Student: We have a nanobody and its target, a bacterial DUF86 domain-containing protein, each numbered sequentially along its chain.

Target: MKKREYADYIQDILDAIDSIENFVKDVSLDNFKEDRKTHFAVIRAFEIIGEAANNAYNGLKDKYPQIPWRQMVTMRNKIIHEYFGVDLESVWNTIEQDLPELKSHMLKLKAELTAEEQ

Starting nanobody: QVQLVESGGGLVQAGGSLRLSCAASGFTSFPSELAWYRQAPGKEREWVAAIETFFGEIKYADSVKGRFTISRDNAKNTVYLQMNSLKPEDTAVYYCYVESDGEYWGQGTQVTVSA

Folding the sequences together gives this model.
């Protein structure tokens, strides 16, 4: 798989992060828990992150071990396995505490992949 | 070089509270687990509380459940342990633990709970 194709998966992750940020802008945890439309949209965006990470993982993991590949993929598996019981506080904590650092890593990775194509 | 530095330990009377902090630096890999362990004199180190990242559970040892709260502020690279209703049995050296590309330990902070 060419590095341009990997950059597309990383862009998919970045776009999904941006969507999550927009979905929860000015939203409290209490409102998030009561807003089924928003938490479904957020959960679907996390599934997209996991799917894109799974497609990029084997090609990138050895060169970029600092990226939380396994955690992104495992997150998707937790959503699928929980069926009706996703812990919304755990989702919210991930948005607040994990997503900003993930975004930083993805931006750096995208820049490196794009620079190497030149 | 990875460093974990604990602070906030000390001497407190039973029923009191302490808040431990763990400042992390030098990490280049995203952590998968953040935790606190403790070791009482003459005993093996035991797990106290943990946060798993990315939809991870927050978990507590039965002996501290309802009294201790683990939390984090990733913007400050800091993990906390709020310890309430302290008992003499909580006396130990408390260690910060991070799992990422390996296992990393702090040097520990002493907590002493007097009767």
């Amino acid at each position: 798989m060419k590095k341009r194709e990997y950059a597309d998966y990383i862009q998919d992750i970045l776009d999904a992060i941006d969507s999550i940020e927009n979905f929860v802008k000015d939203v409290s945890l209490d409102n998030f828990k009561e807003d089924r439309k928003t938490h479904f949209a957020v959960i679907r965006a996390f599934e997209i992150i996991g799917e894109a990470a799974n497609n990029a993982y084997n090609g990138l993991k050895d060169k970029y071990p600092q990226i939380p590949w396994r955690q992104m993929v495992t997150m998707r598996n937790k959503i699928i396995h929980e069926y009706f019981g996703v812990d919304l506080e755990s989702v919210w904590n991930t948005i607040e505490q994990d997503l900003p650092e993930l975004k930083s890593h993805m931006l750096k990775l995208k820049a490196e992949l794009t620079a190497e194509e030149q | 070089q990875v460093q974990l530095v604990e602070s906030g330990g000390g001497l407190v009377q039973a029923g009191g509270s302490l808040r431990l902090s763990c400042a992390a630096s030098g990490f280049t890999s995203f952590p998968s687990e953040l935790a606190w362990y403790r070791q009482a004199p003459g005993k093996e180190r035991e797990w106290v509380a943990a946060i798993e990242t990315f939809f991870g559970e927050i978990k507590y040892a039965d002996s501290v459940k309802g009294r201790f709260t683990i939390s984090r502020d990733n913007a400050k690279n800091t993990v906390y342990l709020q310890m309430n209703s302290l008992k003499p049995e909580d006396t130990a050296v408390y260690y910060c633990y991070v799992e990422s590309d390996g296992e990393y330990w702090g040097q520990g902070t002493q907590v002493t709970v007097s009767a």

How does it sit?

Tutor: Mostly on the target's helices. In CDR2, Phe54 lies against target Pro68, Gln71, Met75, Asp98 and Leu102, while Phe55 fills a largely hydrophobic patch of target Phe46, Met75, Ile79, Val91 and Thr94. Phe30 in CDR1 meets target Pro68, Asp98 and Glu101. From the framework, Arg72 forms a salt bridge with target Asp98, and Asn74 hydrogen-bonds to target Gln97. All structures and binding effects here are computed estimates that experiments would have to confirm.

Student: Call the best design so far the parent. How does the nanobody mutant Phe54→Arg rank against it?

Tutor: Far below, by prediction. The phenylalanine's contacts give way to no reliable binding mode. Burying a charge beside target Pro68, Met75 and Leu102 is probably costly.

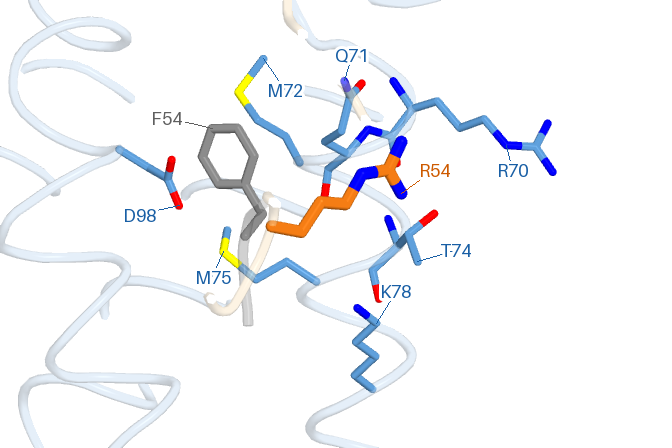
Phe54→Arg overlaid on the parent's pose near target Gln71, Met75 and Asp98, with the old side chain gray, the new one orange and target residues blue. Throughout, dashed lines are the polar contacts of just the one model drawn; the text counts only contacts that most of the models share.

Student: Is Gly56→Arg, in CDR2, better, worse or equivalent?

Tutor: Predicted to be far worse. The glycine's backbone hydrogen-bonds to target Ser90, whereas the mutant finds no convincing placement. A long side chain may not fit there.

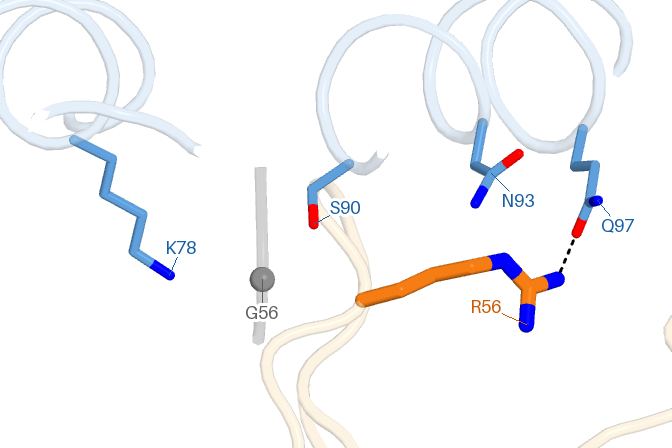
Gly56→Arg near target Lys78, Ser90 and Asn93.

Student: Would you rate Phe30→Leu + Phe55→Val positive, negative or null?

Tutor: Null for predicted affinity, so the parent stays. Leu30 trades target Asp98 for His105. Val55 keeps target Met75, Ile79 and Thr94 but loses Phe46, Val91 and the bond to Ser90, while nanobody Arg72 gains a hydrogen bond to target Asn93. Smaller hydrophobic residues seem acceptable together, though gains and losses could be cancelling.

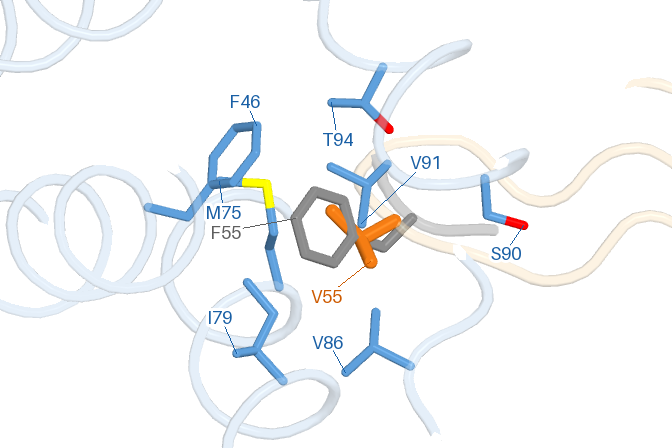
Phe55→Val among target Phe46, Met75, Ile79 and Val91.

Student: Where does Glu103→Asp, in CDR3, rank?

Tutor: About level in the model, and it isn't kept. Neither acid makes lasting contact with the target, so shortening it presumably matters little.

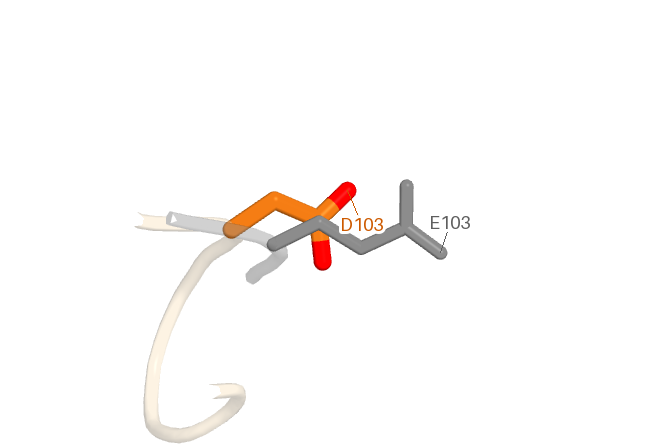
Glu103→Asp, with no target residue close enough to draw.

Student: How do you evaluate Gly56→Lys?

Tutor: As a much worse predicted binder. Like arginine, it leaves no dependable pose in place of the bond to target Ser90. The loop may need glycine's compactness or its backbone freedom.

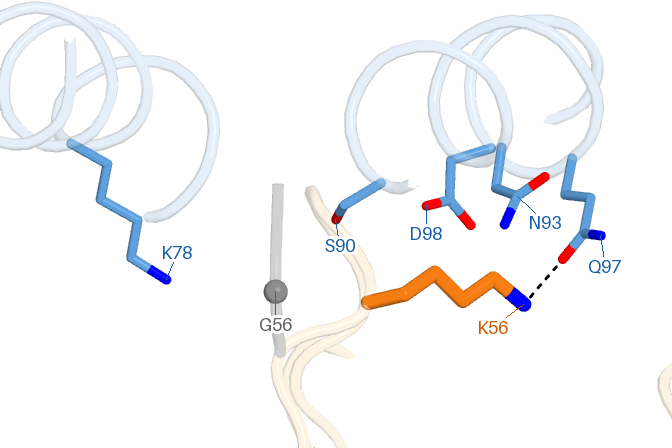
Gly56→Lys near target Lys78, Ser90 and Gln97.

Student: What rating does Phe55→Thr + Glu57→Asp get?

Tutor: Strongly negative, most likely, with no trustworthy complex. Glu57 in CDR2 has no steady contact to lose, whereas threonine brings a hydroxyl into the target's Met75 and Ile79 patch. I suspect that polarity, but the substitutions aren't separated.

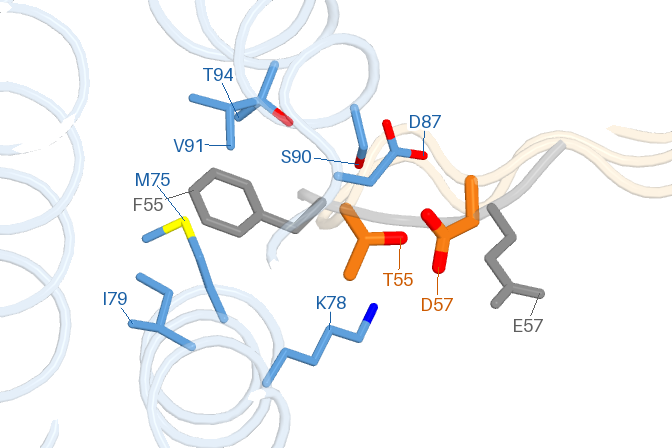
Phe55→Thr + Glu57→Asp overlaid on the parent's pose near target Met75, Ile79 and Asp87.

Student: How does Phe54→Leu compare with the parent?

Tutor: It is predicted to rank above, and becomes the new parent. Leucine keeps target Pro68, Gln71 and Asp98, giving up Met75, Leu102 and a backbone bond to Lys78. Meanwhile nanobody Phe30 gains target Leu102 and His105, and Ser29 reaches target Gln66. The smaller residue may let CDR1 settle closer.

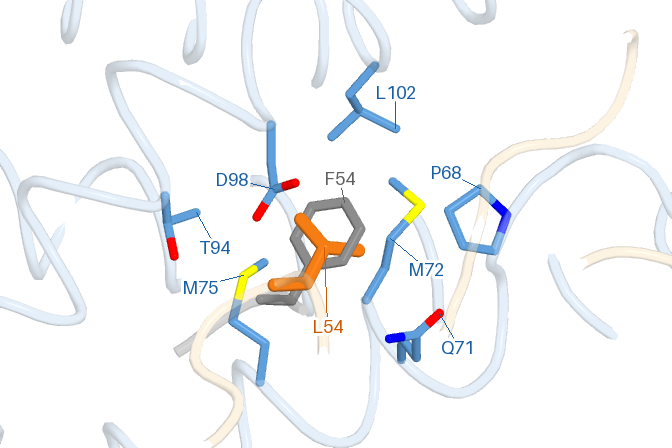
Phe54→Leu near target Pro68, Gln71, Met75 and Asp98.

Student: Is Phe55→Asp + Gly56→Met a better or worse binder?

Tutor: Far worse, the model suggests, and it cannot be placed reliably. A charge enters the target's hydrophobic patch, and bulk replaces a glycine that now just grazes target Ser90. Either could be responsible.

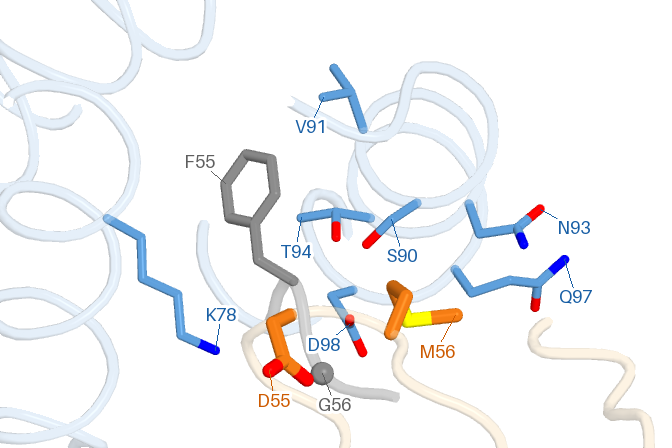
Phe55→Asp + Gly56→Met overlaid on the parent's pose near target Ser90, Val91 and Thr94.

Student: Positive, negative or null for Ser29→Leu, in CDR1?

Tutor: Sharply negative for expected affinity. Leucine still meets target Gln66, but nanobody Asn74 loses its packing and a backbone hydrogen bond with target Gln97. The added bulk may shift the neighbouring framework loop.

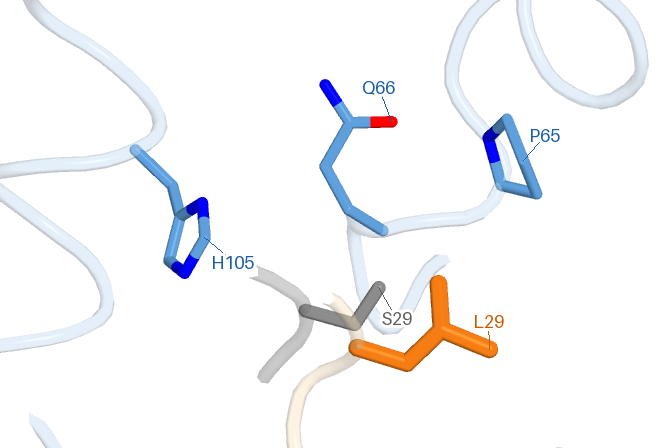
Ser29→Leu near target Pro65, Gln66 and His105.

Student: How should Leu54→Pro + Phe55→Leu be ranked?

Tutor: Far below the parent in predicted binding, with no credible pose. The parent's backbone bonds to target Asp98 and Thr94 at these positions. Proline lacks an amide hydrogen and restricts the loop, so it is the likelier cause, though it isn't tested alone.

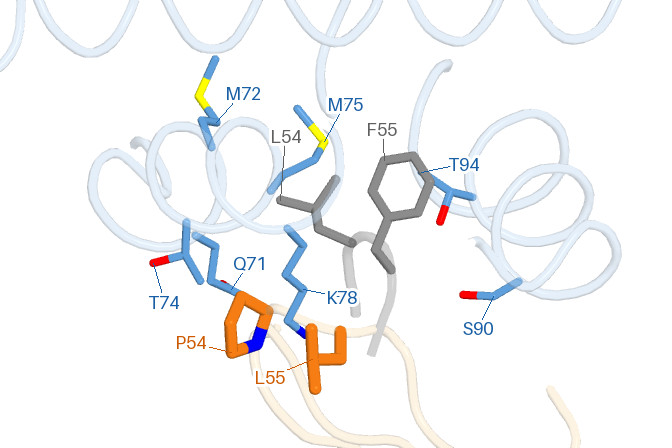
Leu54→Pro + Phe55→Leu overlaid on the parent's pose near target Gln71, Met75 and Thr94.

Student: What is the verdict on Thr53→Asp, in CDR2?

Tutor: A far worse binder, by computation. Threonine hydrogen-bonds to target Gln71 through both side chain and backbone, while the mutant has no settled pose. Aspartate lacks that hydroxyl and may be repelled by target Asp98.

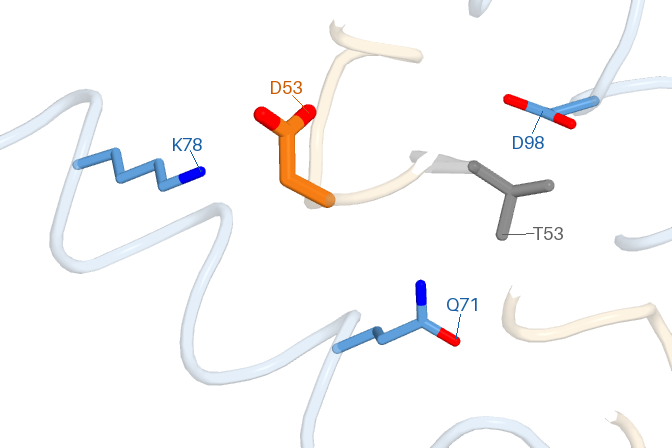
Thr53→Asp overlaid on the parent's pose near target Gln71, Lys78 and Asp98.

Student: How would you rate Ser32→Asp, in CDR1?

Tutor: Negative, most likely. Both residues only brush target Gln71, so the contacts don't explain the drop.

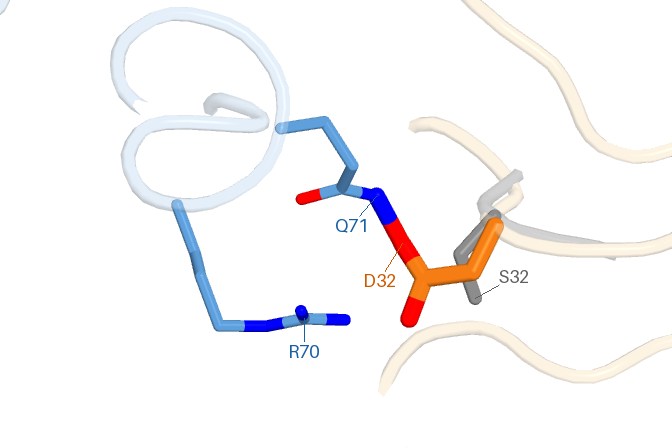
Ser32→Asp near target Arg70 and Gln71.

Student: Where does Thr53→Val + Leu54→Phe fall?

Tutor: Far below the parent, as modelled. Valine loses the bonds to target Gln71 and merely skims Asp98. Phe54 reaches target Met75, Thr94 and Leu102 but leaves Pro68. Restoring phenylalanine undoes an earlier gain, and the missing hydroxyl plausibly adds to the cost.

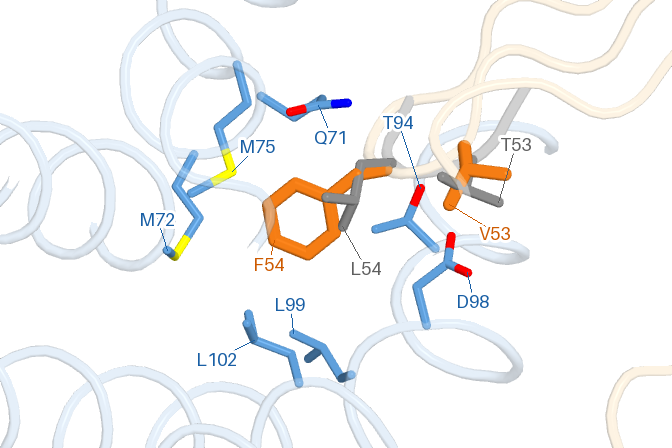
Thr53→Val + Leu54→Phe near target Gln71, Met75, Asp98 and Leu102.

Student: Is Ser29→Asp better, worse or equivalent?

Tutor: Worse in the prediction, though less severely than leucine. Contact with target Gln66 persists, leaving no obvious cause. Both results suggest this position prefers something small and neutral.

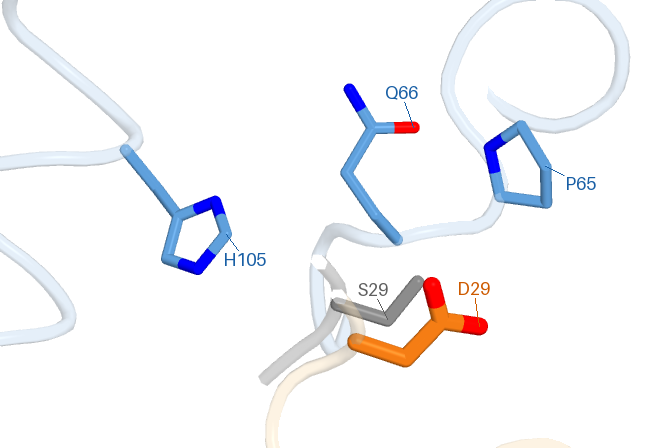
Ser29→Asp near target Pro65, Gln66 and His105.

Student: And your rating for Ser32→Lys + Phe55→Leu?

Tutor: Positive for predicted affinity, so both enter the parent. Lysine rests against target Gln71, which serine hardly reached. Leu55 lets go of target Phe46 but holds Met75, Ile79, Val91 and Thr94, and nanobody Thr53 gains contact with target Asp98. A longer reach and a preserved hydrophobic fit may both help, but neither substitution can take the credit alone.

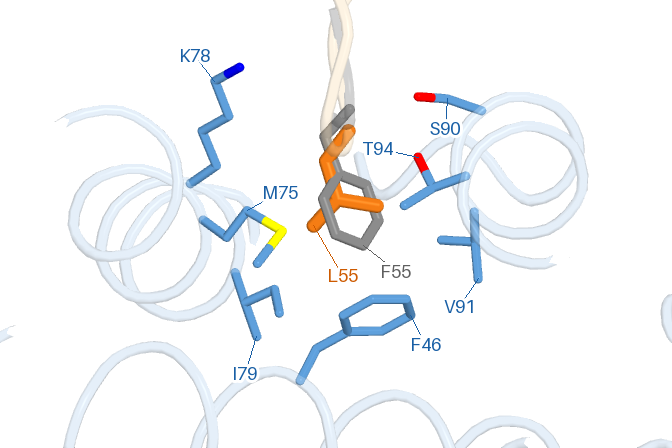
Phe55→Leu among target Met75, Ile79, Val91 and Thr94.

Student: How does Ile58→Ser, in CDR2, rank?

Tutor: Far lower, by prediction, with no well-defined complex. Isoleucine only grazes target Asn93, which hardly accounts for that. Perhaps it supports the loop's shape.

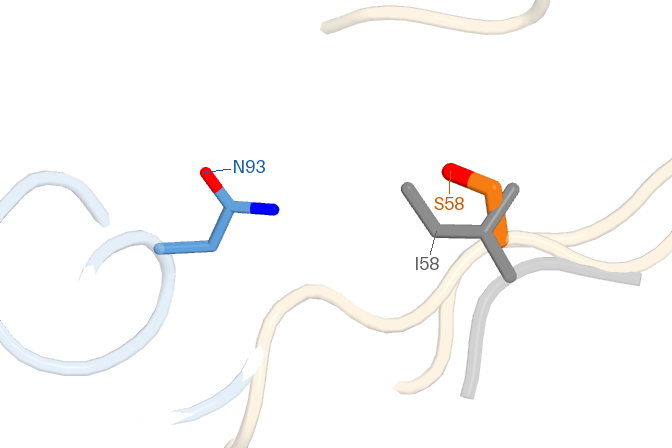
Ile58→Ser overlaid on the parent's pose near target Asn93.

Student: How do you evaluate Pro31→Lys, in CDR1?

Tutor: As a better predicted binder, and it is kept. Proline makes only glancing contact with target Gln71 and Glu101. Lysine forms a salt bridge and a backbone hydrogen bond with Glu101, and nanobody Lys32 gains a backbone bond to target Gln71. The complementary charge and freed amide probably both contribute.

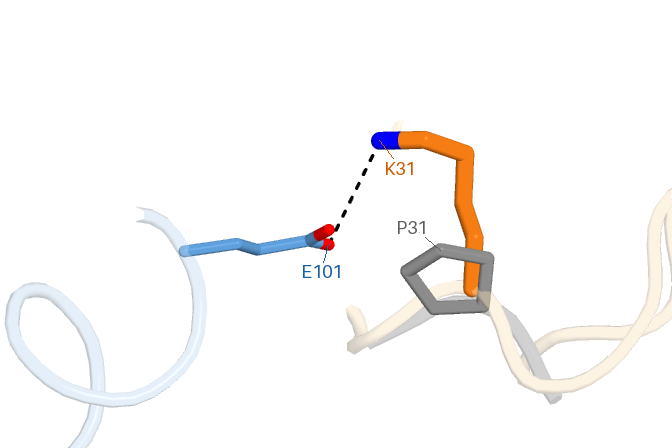
Pro31→Lys beside target Glu101.

Student: Which design is best overall?

Tutor: That one, carrying Pro31→Lys + Ser32→Lys + Phe54→Leu + Phe55→Leu. It is predicted to bind far better than the start, with a confidently modelled interface in which Leu54 regains target Met75 and Leu55 regains target Phe46.

Final nanobody: QVQLVESGGGLVQAGGSLRLSCAASGFTSFKKELAWYRQAPGKEREWVAAIETLLGEIKYADSVKGRFTISRDNAKNTVYLQMNSLKPEDTAVYYCYVESDGEYWGQGTQVTVSA

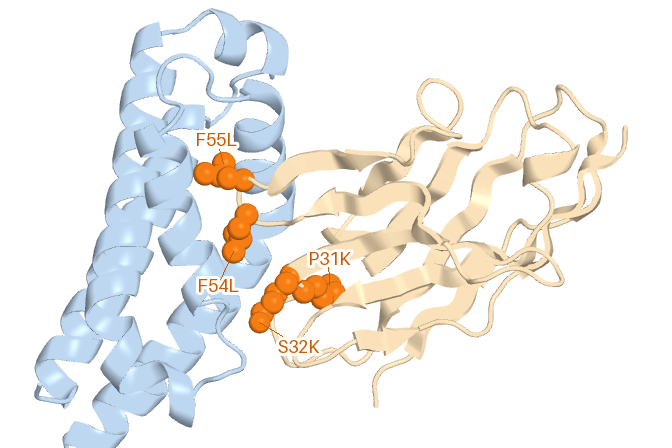
The final complex, with the target pale blue, the nanobody pale orange and side chains that differ from the start as orange spheres.

Student: So what does this target want from a binder?

Tutor: The predictions favor a hydrophobic CDR2 tip, with leucine at 54 beside target Pro68 and Met75, and a nonpolar residue at 55 in the Phe46, Ile79 and Val91 patch. Flanking it, they favor Thr53 bonding to target Gln71, glycine at 56 by target Ser90, and isoleucine at 58.

In CDR1, they favor serine at 29, a hydrophobic residue at 30, lysine at 31 for target Glu101, and lysine at 32, though that is only seen together with Leu55. Framework Arg72 and Asn74 hold target Asp98 and Gln97 and look worth preserving.

They argue against long side chains at 56, leucine at 29, acids at 29, 32 or 53, and arginine at 54. Proline at 54 and polar residues at 55 also look best avoided, although that evidence comes from paired substitutions.